The starting design is a nanobody modelled against a CENP-V/GFA domain-containing protein from Sistotremastrum. All structures and binding effects described here are computed, not measured.

Target sequence: MSTPAAAEPASQTYKGHCHCGKFAYEFKHPSLDEYKAMTCNCSICSRKAYVHSKFLPVDDITFTSGSREELSKYIWKNGVVHHLFCPVDGCAVGAYVAPQNAMSINLNNVEDIDIAKVDKFMNNGKDS

Starting nanobody: QVQLQESGGGLVQAGGSLRLSCAASGRDDRVDVMGWFRQAPGKEREFVAAVNIYSGYTYNADSVKGRFTISRDNAKNTVSLQMNSLKPEDTAVYYCAAMWLDNREPRVGYYWGQGTQVTVSS

The predicted pose of the binder on its target:
Amino acid sequence: MSTPAAAEPASQTYKGHCHCGKFAYEFKHPSLDEYKAMTCNCSICSRKAYVHSKFLPVDDITFTSGSREELSKYIWKNGVVHHLFCPVDGCAVGAYVAPQNAMSINLNNVEDIDIAKVDKFMNNGKDS
Amino acid sequence: QVQLQESGGGLVQAGGSLRLSCAASGRDDRVDVMGWFRQAPGKEREFVAAVNIYSGYTYNADSVKGRFTISRDNAKNTVSLQMNSLKPEDTAVYYCAAMWLDNREPRVGYYWGQGTQVTVSS
């Protein structure tokens, strides 16, 4: 009857924002020192220069300025993923997966981290 | 492994209705969403509608909102798509999909059915 314990590292609260500050948000995520973030070589992800967090249920992301619904969206390919960005400065906020009602956060917008030191792997989206 | 088999496609006049069904067999505990995609000739496969198999949350693409209703019969492990007020632009092969998010390697995973043709004549 017991649920297996989660294997993830301890979570911390991270904060992110677009460049102009119209959108700011907080979320809990496993420590980025121990998380291997996805990048993707497909045409949209490479142009957005995403470093993706894990997918987070949208209710686990708290906007402290603006709201998810106010972000502009670009729907690419088969309509599953909506690319959310600030309508003022164009900053890529994250990739929303509509059927799952979950999104990744673009870690390039996260405060107080050294993005160059985050471990990364590349998903081969170009051939999908 | 999950296998998906669609049924219910056919020819219908504009304004008419069809009901598609998708029977799932096999098992993959990662799957949390089942849904429908469609592909018209010369176009990319596009999302139509989905239902979360645990919560019952549904999501429809804007192009079919108000006209199509997805539902799931948990006892029979089937997902259905009720398509009303059909238009010629709905003509496509309709594919059932079973989907999951992989949070350790964050990507969307899919199982696909073989598809069923829907043709809407004007």

Residues are numbered sequentially along each chain, not by an antibody scheme. The nanobody gathers around a short target helix spanning Ala98 to Gln100. Binder Val33, Phe47, Ala50 and Met99 surround target Pro99, and binder Asp32 hydrogen-bonds to target Gln100. In CDR2, Tyr57 and Tyr59 lie against target Asn101 and Ala98, respectively.

Framework Phe37 and Phe47 meet the target's Asn78 to Val80 loop, with a backbone hydrogen bond from Phe47 to Asn78. From CDR3, Leu101 rests on target Phe55, Val97 and Gln100, and Pro106 on target Met38 and Phe55. Each step swaps binder residues in the baseline, the best design so far.

## Step 1: positions 57, 101 and 103

Swapping Tyr57 to Phe, Leu101 to Phe and Asn103 to Pro lowers predicted affinity. Both phenylalanines keep their predecessors' partners, but Pro103 gives up contact with target Lys54 and a hydrogen bond to the target's Phe55 backbone. Proline has no amide hydrogen to donate, which may contribute.

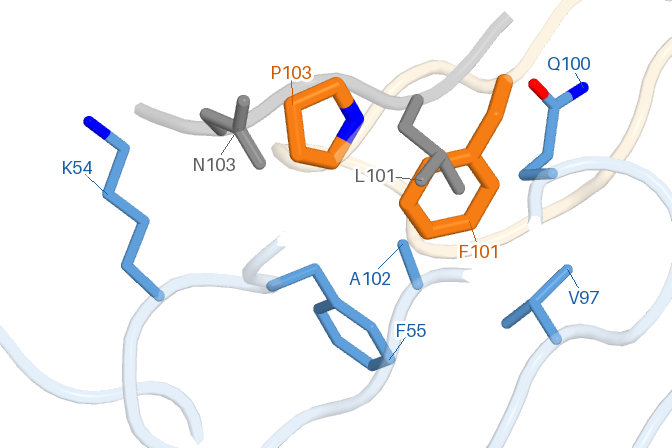
Leu101 to Phe and Asn103 to Pro near target Lys54, Phe55 and Val97, with old side chains gray, new ones orange and target residues blue. These views use one predicted model apiece and draw its polar contacts as dashes; a bond that most other predictions lack is treated as absent in the text.

## Step 2: positions 59 and 105

With Tyr59 to Arg and Glu105 to Val, predicted affinity increases. Arg59 in CDR2 trades target Ala98 for Tyr96 and Asn101, hydrogen-bonding to Tyr96. In CDR3, Val105 reaches target Phe121, where glutamate had no stable partner. Either gain could outweigh a hydrogen bond lost by binder Asn103. This becomes the baseline.

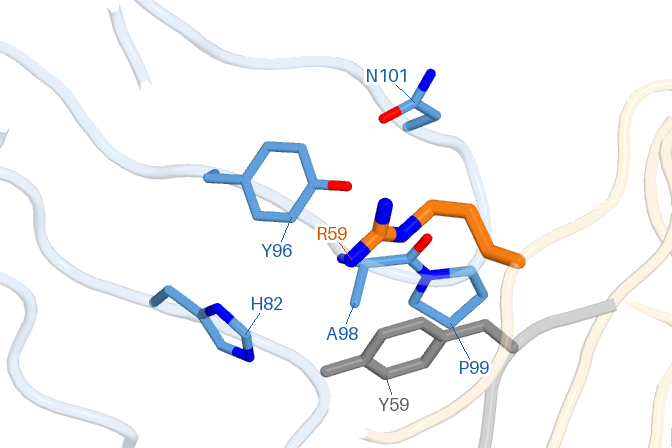
Tyr59 to Arg beside target Tyr96, Ala98 and Asn101.

## Step 3: positions 32, 57 and 104

Predicted affinity is far lower after Asp32 to Glu, Tyr57 to Leu and Arg104 to Ile. No reliable binding arrangement emerges, so only the old contacts offer clues. Isoleucine cannot reproduce Arg104's side-chain hydrogen bond to the target's Lys36 backbone, and the longer Glu32 may fit poorly against target Gln100.

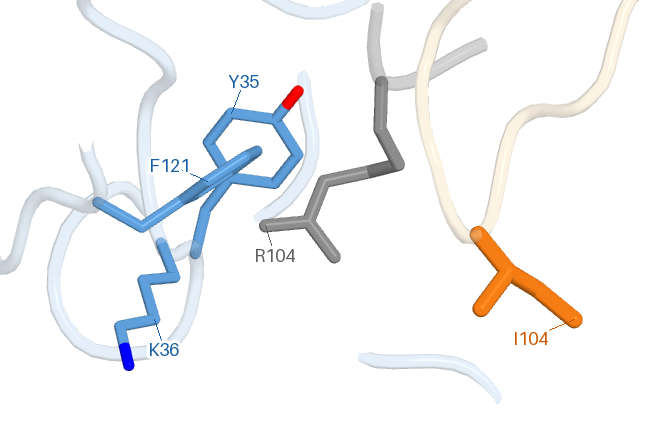
Arg104 to Ile, overlaid on the baseline pose, near target Tyr35, Lys36 and Phe121.

## Step 4: positions 33, 104 and 105

Val33 to Gly, Arg104 to Tyr and Val105 to Thr together decrease predicted affinity. Glycine removes the CDR1 side chain that covered target Pro99 and Gln100. Both CDR3 replacements leave target Phe121 and only graze Tyr35. The nanobody shifts and loses its Asp32 hydrogen bond, and new contacts around the helix apparently do not compensate.

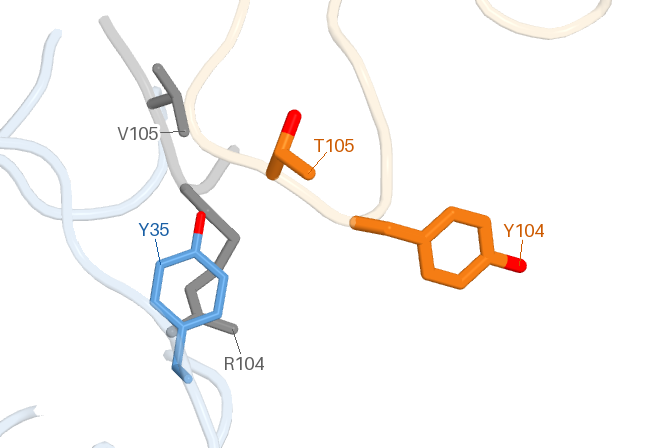
Arg104 to Tyr and Val105 to Thr near target Tyr35, with the old binder overlaid on the new pose.

## Step 5: positions 101, 105 and 106

For Leu101 to Ile, Val105 to Tyr and Pro106 to Arg, predicted affinity is lower. Ile101 keeps leucine's partners, Tyr105 makes little contact, and Arg106 hydrogen-bonds to target Tyr35 and the Lys36 backbone. The cost may lie elsewhere: the nanobody moves, breaking the Phe47 backbone bond and a salt bridge between framework Asp62 and target Lys73.

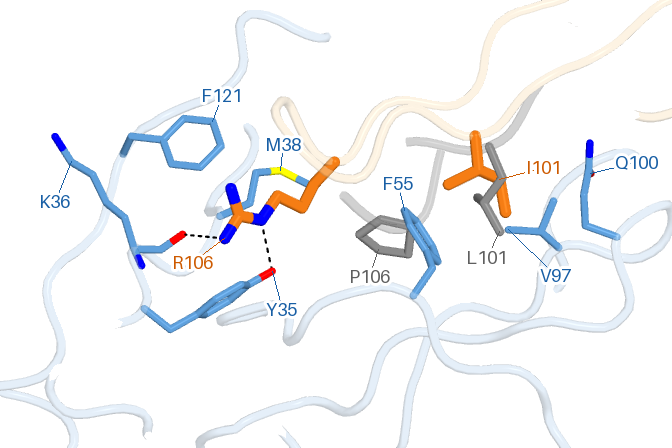
Pro106 to Arg and Leu101 to Ile near target Tyr35, Met38 and Phe55, with the old binder overlaid on the new pose.

## Step 6: positions 57, 59 and 101

Combining Tyr57 to Arg, Arg59 to Glu and Leu101 to Glu sharply decreases predicted affinity. The complex cannot be modelled with confidence. Placing a charge against the nonpolar target Phe55 and Val97 is a plausible cause, though both CDR2 residues that met target Asn101 also change.

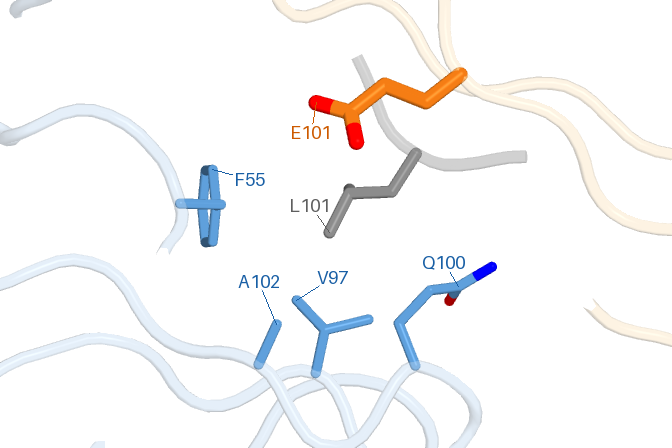
Leu101 to Glu, overlaid on the baseline pose, near target Phe55, Val97 and Gln100.

## Step 7: positions 57 and 107

Predicted affinity decreases with Tyr57 to Trp and Arg107 to Gly. Trp57 still lies against target Asn101, and position 107 has no lasting contact before or after. Binder Asp32 loses its hydrogen bond to target Gln100, but the local contacts do not explain why.

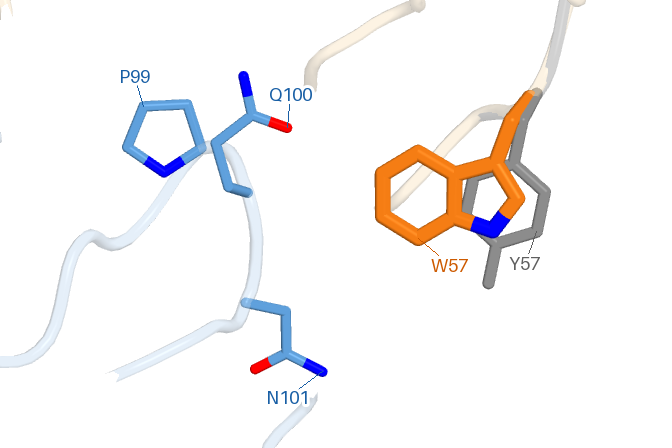
Tyr57 to Trp near target Pro99, Gln100 and Asn101, with the old binder overlaid on the new pose.

## Step 8: positions 50, 59 and 102

Ala50 to Val, Arg59 to Leu and Asp102 to Leu give a much lower predicted affinity. The nanobody's placement becomes uncertain. Valine may crowd target Pro99, which alanine already touches, and Leu59 cannot make arginine's hydrogen bond to target Tyr96. Binder Asp102 only brushed target Phe55.

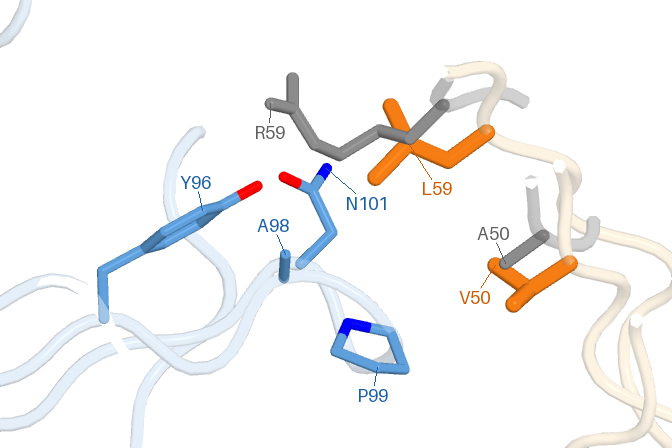
Arg59 to Leu and Ala50 to Val near target Tyr96, Pro99 and Asn101.

## Step 9: positions 59, 106 and 110

After Arg59 to Tyr, Pro106 to Ser and Tyr110 to Ile, predicted affinity is lower. Tyr59 retains a hydrogen bond to target Tyr96, Ser106 keeps proline's partners, and Ile110 settles on target Val80. As in step 5, however, the Phe47 backbone bond, the Asp62 salt bridge and Tyr57's contact disappear, which may explain the decline.

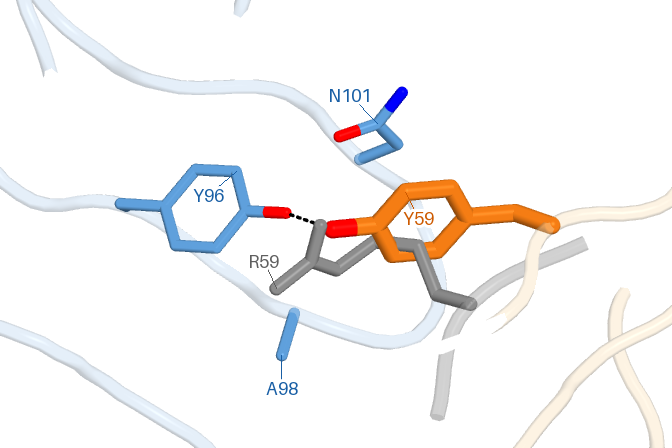
Arg59 to Tyr beside target Tyr96, Ala98 and Asn101.

## Step 10: positions 33, 50 and 59

Swapping Val33 to Ser, Ala50 to Leu and Arg59 to Tyr decreases predicted affinity steeply. No dependable pose is found. Two residues bordering target Pro99 change at once, one becoming polar and the other bulkier, so a spoiled fit around that ring is a reasonable guess.

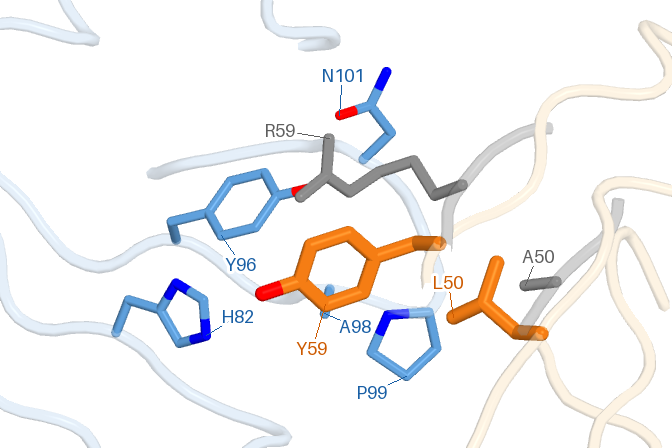
Arg59 to Tyr and Ala50 to Leu near target Tyr96, Ala98 and Pro99.

## Step 11: positions 50, 103 and 104

Ala50 to Ser, Asn103 to Asp and Arg104 to Tyr leave predicted affinity about unchanged. The small Ser50 still fits against target Pro99, while Asp103 and Tyr104 form hydrogen bonds through their backbones to target Lys54 and Tyr35, respectively. Gains along CDR3 may offset losses that include the Asp62 salt bridge. The baseline stays.

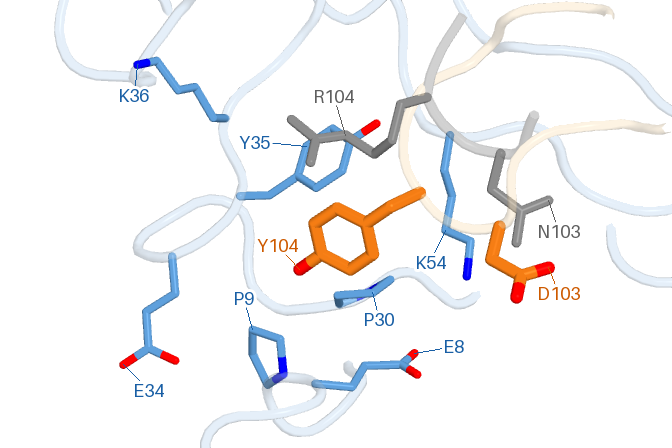
Arg104 to Tyr and Asn103 to Asp near target Tyr35, Lys36 and Lys54.

## Step 12: positions 100 and 101

Predicted affinity is much lower with Trp100 to Gln and Leu101 to Ser. Binder position 100 is marginal to the interface either way. Ser101 keeps target Gln100 but no longer reaches Phe55 or Val97, and binder Asp32 loses its hydrogen bond. Uncovering that hydrophobic patch is the likeliest cost, although tryptophan could also support the loop.

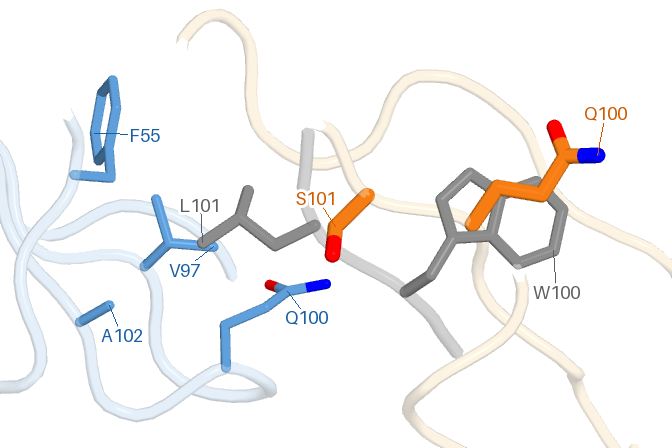
Leu101 to Ser and Trp100 to Gln near target Phe55, Val97 and Gln100.

## Step 13: positions 101, 103 and 104

With Leu101 to Phe, Asn103 to Glu and Arg104 to Tyr, predicted affinity decreases. Glu103 gains a salt bridge to target Lys54, while Tyr104 exchanges target Lys36 and Phe121 for Tyr35. Phe101 keeps the same partners, but since Tyr104 was tolerated in step 11, the ring at 101 may fit less well than leucine.

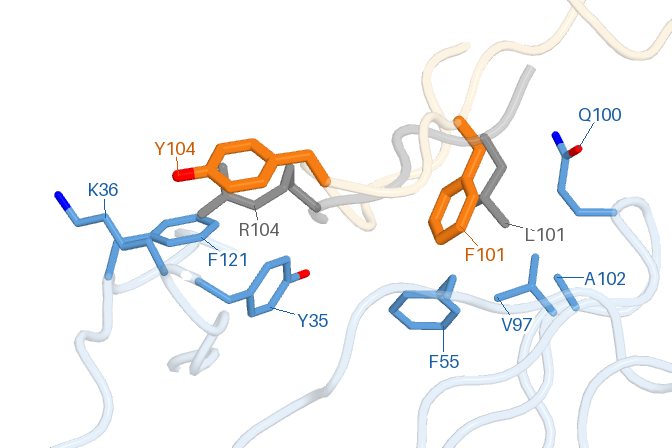
Leu101 to Phe and Arg104 to Tyr near target Tyr35, Phe55 and Val97.

## Step 14: positions 57, 59 and 106

Tyr57 to Trp, Arg59 to Tyr and Pro106 to Leu yield a higher predicted affinity. Trp57 stays on target Asn101, and Tyr59 leaves target Tyr96 for His82 and Ala98. Leu106 holds target Phe55 and reaches Val81, plausibly extending the hydrophobic contact. The CDR2 swaps each appeared in weaker-ranked designs, so context seems to matter. All three enter the baseline.

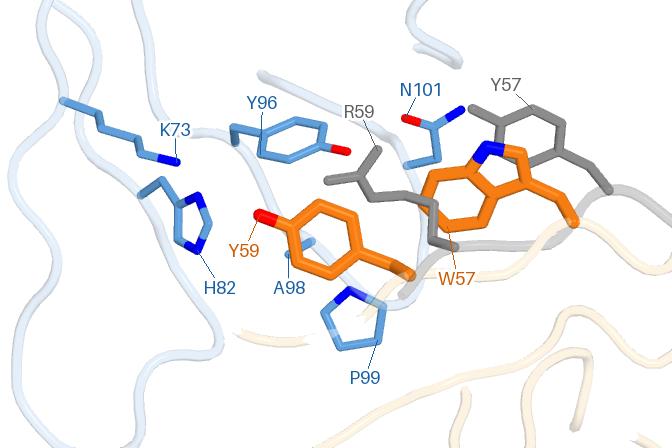
Arg59 to Tyr and Tyr57 to Trp near target His82, Ala98 and Asn101.

## Step 15: positions 50, 59 and 99

Predicted affinity decreases greatly after Ala50 to Ser, Tyr59 to Phe and Met99 to Lys. The model offers no trustworthy docking. Ser50 was tolerated earlier and Phe59 only removes a hydroxyl, so suspicion falls on lysine's charge where methionine covered target Pro99.

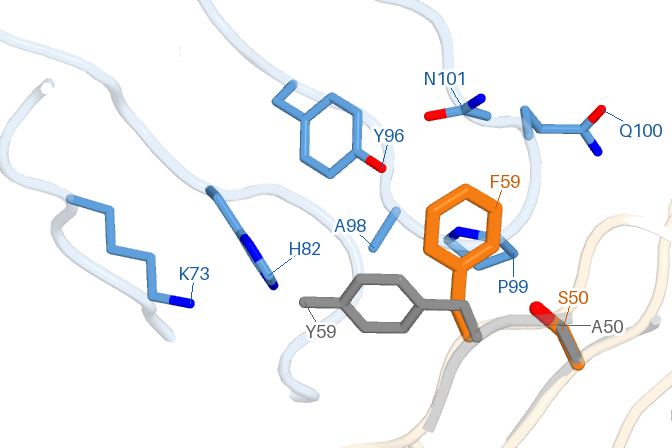
Tyr59 to Phe and Ala50 to Ser, overlaid on the baseline pose, near target His82, Ala98 and Pro99.

## Step 16: positions 55, 105 and 107

Swapping Ser55 to Asn, Val105 to Tyr and Arg107 to Gly increases predicted affinity. Tyr105 lies on target Met38 and Phe121, as valine did, and may cover them more fully. Binder positions 55 and 107 make no persistent contact, so the contacts leave the source of the gain unsettled. These swaps are kept.

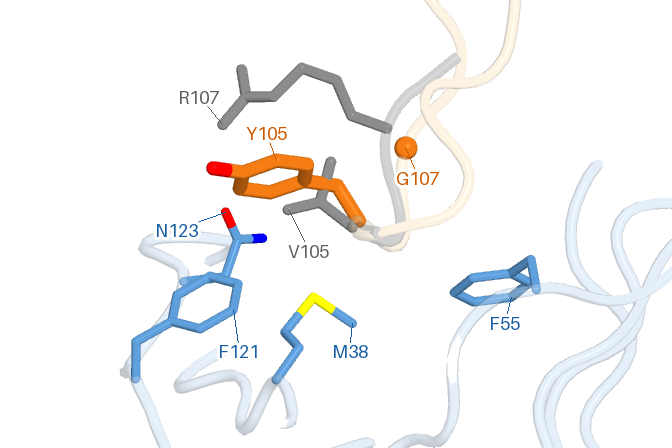
Val105 to Tyr and Arg107 to Gly near target Met38, Phe55 and Phe121.

## The resulting design

Best design overall: QVQLQESGGGLVQAGGSLRLSCAASGRDDRVDVMGWFRQAPGKEREFVAAVNIYNGWTYNADSVKGRFTISRDNAKNTVSLQMNSLKPEDTAVYYCAAMWLDNRYLGVGYYWGQGTQVTVSS

It differs from the start by Ser55 to Asn, Tyr57 to Trp, Glu105 to Tyr, Pro106 to Leu and Arg107 to Gly. Its predicted affinity is far higher, and its interface is confidently modelled.

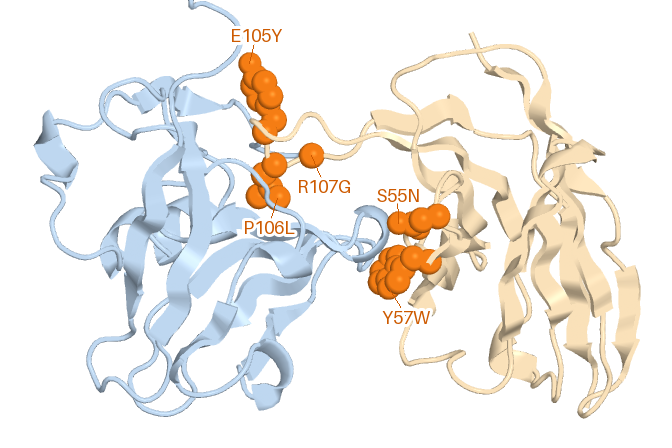
The whole final complex, with the target pale blue, the binder pale orange and side chains that differ from the start as orange spheres.

## What the predictions favor

Because swaps always came in groups, preferences at single positions are inferences. Around target Pro99, the predictions favor a close, uncharged fit from binder Val33, Phe47, Met99 and a small residue at 50. Binder Asp32 supplies a hydrogen bond to target Gln100, and aromatic residues at 57 and 59 suit target Asn101, His82 and Ala98, though Arg59 is also workable.

In CDR3, they favor Leu101 on target Phe55 and Val97, with Tyr105 and Leu106 spreading over target Met38, Phe121 and Val81. The framework is best left holding target Asn78 through the Phe47 backbone and target Lys73 through Asp62.

They disfavor bulk at binder position 50, shrinking Val33, a charge at 99 and, above all among the replacements for Leu101, polar or charged ones. New hydrogen bonds or salt bridges at the edge do not by themselves assure a higher predicted affinity.